# A minibinder against the tryptophan-centered face of a HEPN-like nuclease

A tryptophan sits in the middle of a largely helical face on the target, a MAE_28990/MAE_18760 family HEPN-like nuclease from Microcystis. Hydrophobic residues surround it, with an aromatic patch toward one end of the site and arginines and a lysine toward the other. A 91-residue minibinder covers this face with its second and third helices. No binding measurements enter this account, and every structure and outcome is computed.

Target sequence: MSKDNKTIEIFQKNLDEDMAWRIKELSILKTKIPRQKGTEQDVLIRARITTLYAHWEGFIKYAAECYLQFVSLRKLNYHELDYCFVAF

Starting binder: MSLREKLEEARDSIRERTEEARRAAKSPEDEIFVSFLIQMEEMVEAIIEDVDYLGPDEVFELLEEFRELLDRMSSDPEVPRIYDEVVERVR

The predicted pose of the binder on its target:
């Protein structure tokens, strides 16, 4: 229980931190887009949309990696405690 | 309703779901689910900010591209189900 809580807590922190910097970057990009219609606005809107797509994909890949690491750690703990076989 | 207003309703609905999911989260799977909802909310917000520039055709093209990405990457069937509900509100 205590090790599982620490592992879950680290997993939650890693996801929150990754999400936070991605949201911050998108917010900064938003502030640089001019309100005046024109080529500059068009290019920067497209750049922000491209960044949004990249962040969506990057976060999903990172979360999958963190999840696989979490599952691996639980399997190690399970094997180390053979007398307590419990399905989760 | 206008496309902007529909998108704003979808964003608000996602936000309510995100708050509920965060309060209930207890497992890594729950945290991944919350993170997908946050990303959905941010994606819709970005589209709202550019909706007049994009227009309806491009908005729906972007939503379809994100759906395809979500389908490749998520193992939780509830995530694409919620996404499809959100998009349906916009149609």
């Amino acid at each position: 229980m205590s090790k599982d809580n620490k592992t879950i807590e680290i997993f939650q922190k890693n996801l929150d931190e990754d999400m936070a910097w991605r949201i911050k970057e998108l917010s900064i990009l938003k502030t640089k887009i001019p309100r005046q219609k024109g080529t500059e606005q068009d290019v920067l809107i497209r750049a922000r949309i491209t960044t949004l797509y990249a962040h969506w994909e990057g976060f999903i890949k990172y979360a999958a990696e963190c999840y696989l690491q979490f599952v691996s750690l639980r399997k190690l703990n399970y094997h180390e405690l053979d007398y307590c076989f419990v399905a989760f | 309703m206008s496309l902007r207003e529909k998108l704003e309703e979808a964003r608000d609905s996602i936000r309510e779901r995100t708050e509920e999911a965060r309060r209930a989260a207890k497992s890594p799977e729950d945290e991944i689910f919350v993170s997908f909802l946050i990303q959905m909310e941010e994606m819709v917000e970005a589209i709202i900010e550019d909706v007049d520039y994009l227009g309806p055709d491009e908005v729906f093209e972007l939503l379809e591209e994100f759906r395809e990405l979500l389908d490749r990457m998520s193992s939780d069937p509830e995530v694409p189900r919620i996404y499809d509900e959100v998009v349906e509100r916009v149609r």

All mutations are in the binder, and each trial is made from and compared with the best design so far.

## The basic edge and the hydrophobic center

In trial 1, Glu49→Lys is predicted to destabilize the complex. The glutamate forms salt bridges with target Lys30 and Arg48, whereas the variant has no reliable bound structure. A positive charge beside these basic residues probably turns attraction into repulsion.

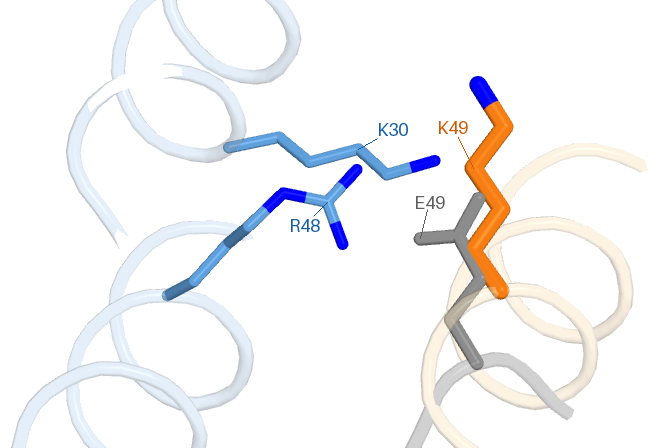
Glu49→Lys near target Lys30 and Arg48, with the old side chain gray, the new one orange and target residues blue. Dashes in these pictures mark polar contacts in a single prediction; only those that persist from model to model count as bonds in the text.

With Leu54→Thr in trial 2, predicted binding appears diminished. The leucine rests on target Ile49, and a shorter, more polar threonine may cover it poorly, although the variant cannot be placed with confidence.

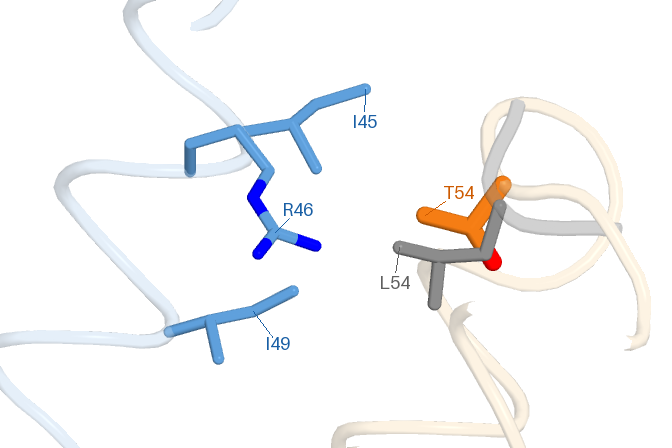
Leu54→Thr near target Ile45, Arg46 and Ile49.

Trial 3 examines Met43→Leu/Tyr53→Phe, and the computed result is a loss. The methionine lies against target Trp56 and the tyrosine against target Ile45. The mutations introduce a branch and remove a hydroxyl, but the variant's pose is uncertain and neither can be singled out.

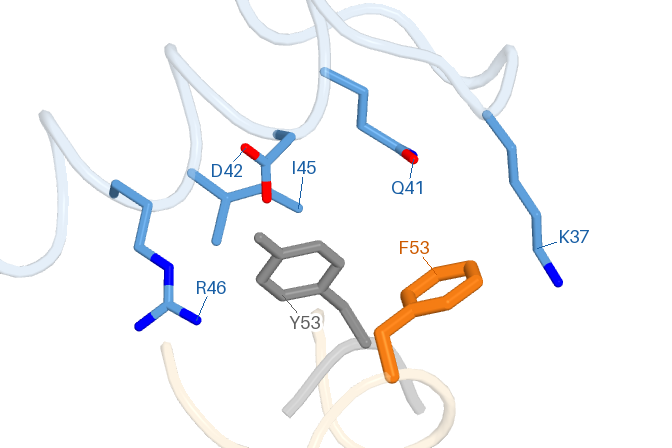
Tyr53→Phe, overlaid on the earlier design's pose, near target Asp42, Ile45 and Arg46.

After Leu70→Phe in trial 4, modelled binding deteriorates. The leucine touches target Trp56, where a rigid ring may be too bulky, though no dependable pose shows this.

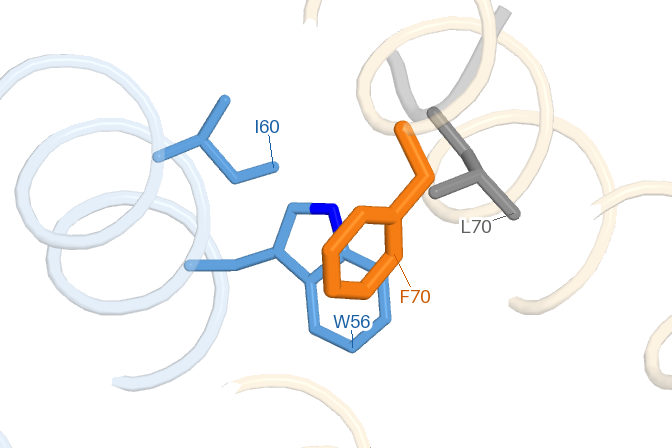
Leu70→Phe, overlaid on the earlier design's pose, near target Trp56 and Ile60.

In trial 5, Glu58→Asp/Glu65→Asp/Leu69→Phe is expected to destabilize the complex. The glutamates only graze target Arg46 and Tyr53, respectively, while the leucine lies against target Tyr53, Trp56 and Glu57. Crowding by the ring is plausible, as is aspartate's weaker preference for helices, but the variant's placement is unresolved. The starting design remains the best so far.

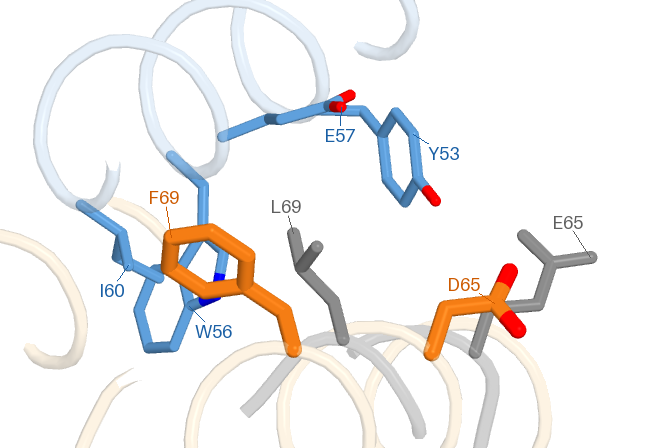
Leu69→Phe and Glu65→Asp, overlaid on the earlier design's pose, near target Tyr53, Trp56, Glu57 and Ile60.

## The aromatic patch and the second helix

With Glu31→Leu in trial 6, predicted binding appears enhanced. Both side chains touch target Phe11 and Gln12, but leucine gives up the hydrogen bond to Gln12, and binder Leu69 loses contact with target Trp56. A nonpolar neighbor for Phe11 seems to outweigh these costs. The mutation is kept.

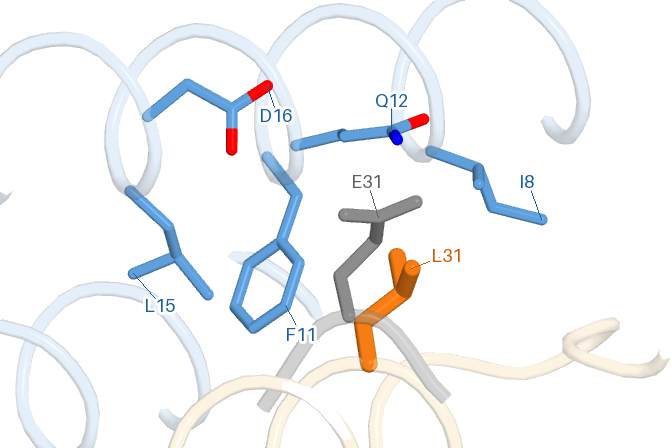
Glu31→Leu near target Ile8, Phe11 and Gln12.

Trial 7 examines Phe36→Leu, and the computed result is a gain. The ring contacts target Ile60, whereas leucine contacts target Phe59. Binder Ser35, Gln39 and Met40 pick up target Met19, Phe59 and Trp56, respectively, while other contacts with target Tyr53 and Trp56 disappear. The smaller side chain may let the helix settle differently, and it is carried forward.

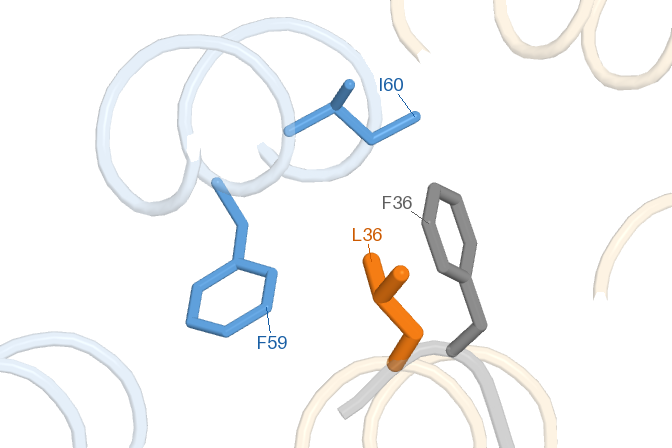
Phe36→Leu near target Phe59 and Ile60.

After Pro28→Ala/Ala46→His in trial 8, modelled binding improves. Alanine retains proline's contacts with target Phe11 and Phe70 and adds Tyr67. Histidine keeps target Leu52 and extends to Leu26. Elsewhere, binder Leu31 reaches target Ile8, and binder Tyr53 hydrogen-bonds to target Asp42. Broader coverage may explain the gain, though the credit cannot be divided. Both mutations stay.

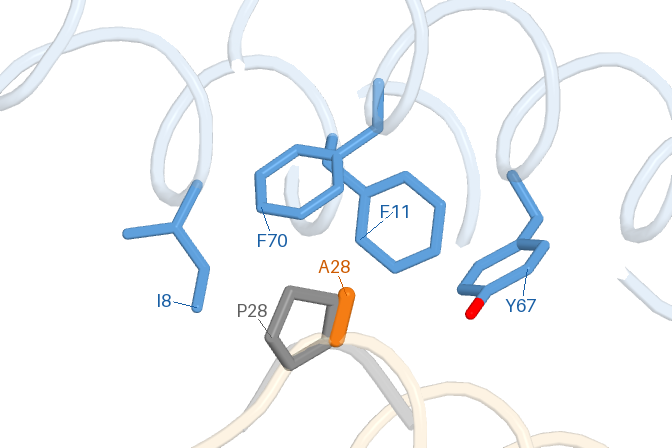
Pro28→Ala near target Ile8, Phe11, Tyr67 and Phe70.

## Between the arginines and the tryptophan

In trial 9, Tyr53→His/Pro56→Ala/Phe66→Met is predicted to destabilize the complex. The tyrosine hydrogen-bonds to target Asp42 and Arg46 and lies against them and Ile45, whereas histidine retains only Ile45. Binder position 56 has no stable target contact in either form. Methionine keeps the phenylalanine's contacts with target Tyr53 and Trp56 but loses Leu52. The lost hydrogen bonds are a plausible cause, though not an isolated one, and the set is dropped.

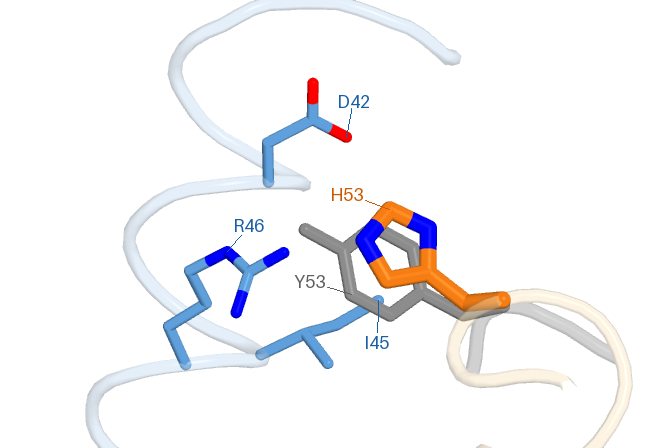
Tyr53→His near target Asp42, Ile45 and Arg46.

With Gln39→Leu/Phe66→Met/Leu69→Val in trial 10, predicted binding appears enhanced. Leucine takes over glutamine's place against target Met19, Trp56 and Phe59, putting a nonpolar group in nonpolar surroundings. Methionine loses target Leu52 and Tyr53 but keeps Trp56, including a backbone hydrogen bond. Valine preserves the contacts of position 69 and adds target Ile60. All are carried forward. Since Phe66→Met occurs in both a losing and a winning set, its own effect is unknown.

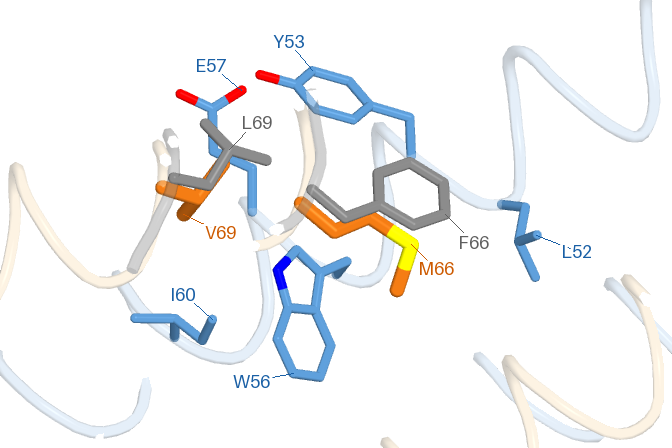
Leu69→Val and Phe66→Met near target Leu52, Tyr53, Trp56, Glu57 and Ile60.

Trial 11 examines Glu49→Asp/Asp50→Glu/Glu65→Lys, and the computed result is a gain. Glu49 by now pairs only with target Lys30, whereas aspartate bridges to both Lys30 and Arg48. The longer Glu50 keeps target Ile45 and the salt bridge to Arg48, and also lies along that arginine. Lysine, like the glutamate it replaces, touches target Tyr53. Binder His46 gains a hydrogen bond to Arg48, and binder Met43 reaches target Leu26 and His55. A better fit around the arginine may contribute, and the whole set is kept.

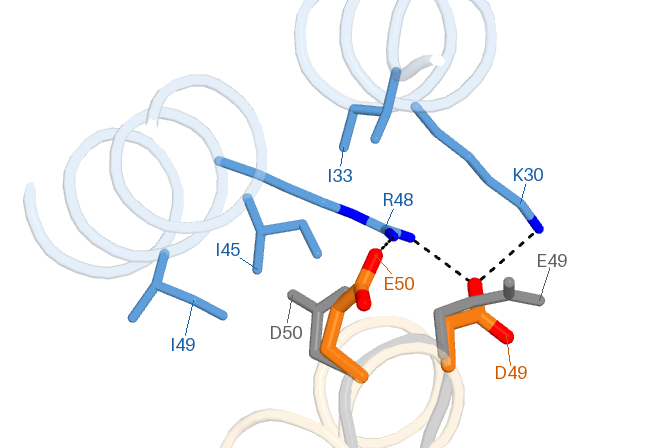
Asp50→Glu and Glu49→Asp near target Lys30, Ile45, Arg48 and Ile49.

After Glu50→Met in trial 12, modelled binding remains comparable. Methionine gives up the salt bridge to target Arg48 and the contact with Ile45, but still lies along Arg48 and reaches Ile49. Binder Asp49 also loses its bridge to target Lys30. Nonpolar packing may offset the lost charge pairing. Glutamate stays.

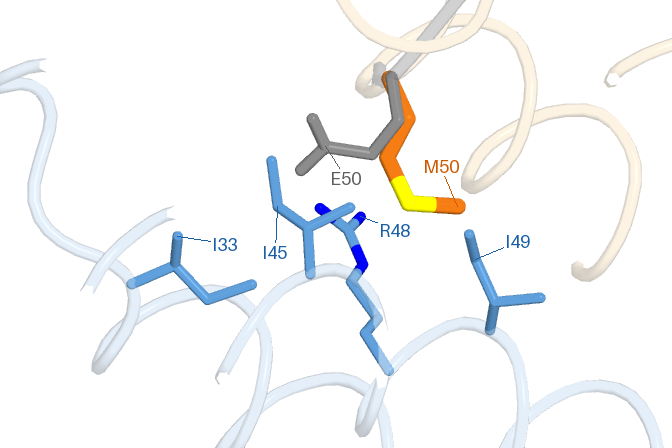
Glu50→Met near target Ile45, Arg48 and Ile49.

In trial 13, Tyr53→Trp/Arg72→Met leaves the predicted stability of the complex about the same. Tryptophan covers target Asp42, Ile45 and Arg46 as tyrosine does, but hydrogen-bonds to Asp42 instead of Arg46. Methionine trades the arginine's salt bridge with target Glu57 for packing against Ile60 and Lys61, and binder Glu58 loses its bridge to target Arg46. These exchanges may balance, and neither mutation is adopted.

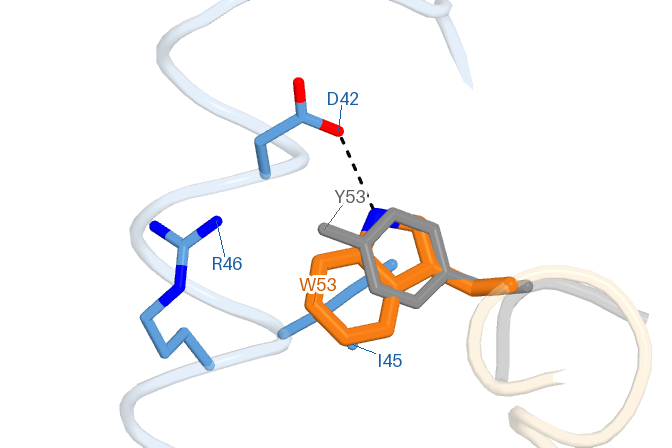
Tyr53→Trp near target Asp42, Ile45 and Arg46.

## The hydrophobic face and its rim

With Ile32→Met/Met43→Gln in trial 14, predicted binding appears diminished. Met32 keeps target Phe11 and Tyr67 and adds Ala63, but neighboring binder residues Ala28, Leu31 and Leu36 lose target Tyr67, Phe11 and Ile60, respectively. Gln43 retains target Leu52 and Trp56 and hydrogen-bonds to the Leu52 backbone, yet loses Leu26 and His55. Disturbed packing at either position could be responsible, and both mutations are dropped.

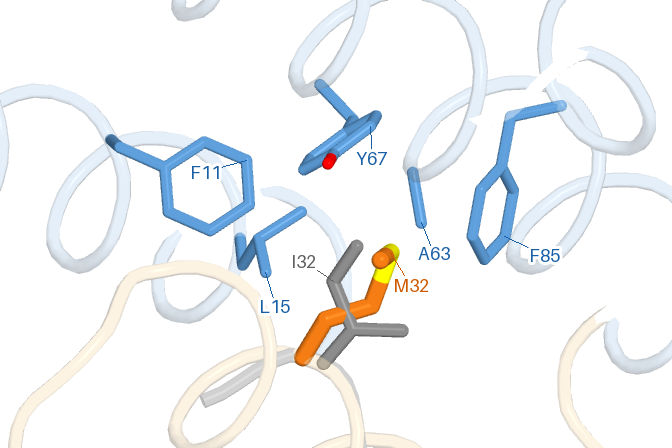
Ile32→Met near target Phe11, Ala63 and Tyr67.

Trial 15 examines Met73→Asp, and the computed result is parity with the best design so far. Methionine touches target Ile60 and Lys61, while aspartate keeps only Lys61 and approaches the like charge of Glu57. The contacts do not explain why this costs so little. Methionine stays.

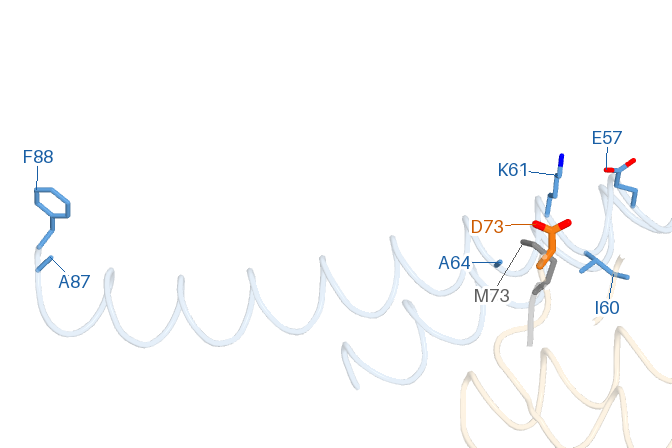
Met73→Asp near target Glu57, Ile60 and Lys61.

After Leu31→Ile in trial 16, modelled binding remains comparable. Isoleucine loses target Ile8 but keeps Phe11 and Gln12, suggesting that nonpolar character matters more here than exact shape. Leucine is retained.

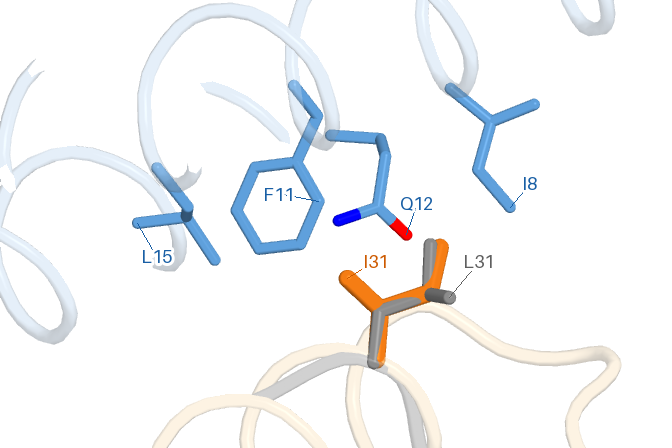
Leu31→Ile near target Ile8, Phe11 and Gln12.

## The assembled interface

The best design overall comes from trial 11 and carries Pro28→Ala/Glu31→Leu/Phe36→Leu/Gln39→Leu/Ala46→His/Glu49→Asp/Asp50→Glu/Glu65→Lys/Phe66→Met/Leu69→Val. It is predicted to bind far better than the starting design, and its interface is modelled with confidence.

Final binder: MSLREKLEEARDSIRERTEEARRAAKSAEDLIFVSLLILMEEMVEHIIDEVDYLGPDEVFELLEKMREVLDRMSSDPEVPRIYDEVVERVR

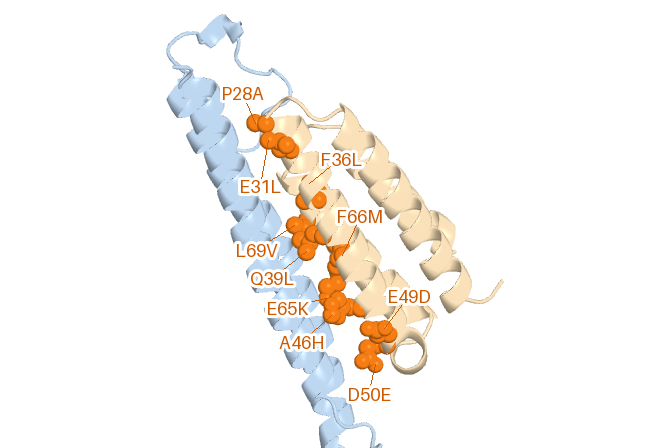
The final complex, with the target pale blue, the binder pale orange and side chains that differ from the start as orange spheres.

## What the target wants from a binder

The predictions favor aliphatic side chains and methionines around target Trp56, supplied by binder Leu39, Met40, Met43, Met66, Val69 and Leu70, with Leu36 against neighboring Phe59 and Ile60. Binder Ala28, Leu31 and Ile32 cover the aromatic patch around target Phe11 and Tyr67, and isoleucine serves equally at 31.

At the basic end, the predictions favor an acid at binder position 49, leucine at 54, and a large, hydrogen-bonding aromatic at 53. His46 meets target Leu26, Arg48 and Leu52, while position 50 accepts glutamate or methionine. Position 73 tolerates aspartate as well as methionine.

The clearest things to avoid are lysine at binder position 49, threonine at 54, and phenylalanine at 36 or 70. Replacing Met43 or Ile32, or placing phenylalanine at 69 or phenylalanine or histidine at 53, also calls for caution. These predicted losses come only from combined mutations, as does the support for the new residues at 28, 39, 46, 49, 66 and 69.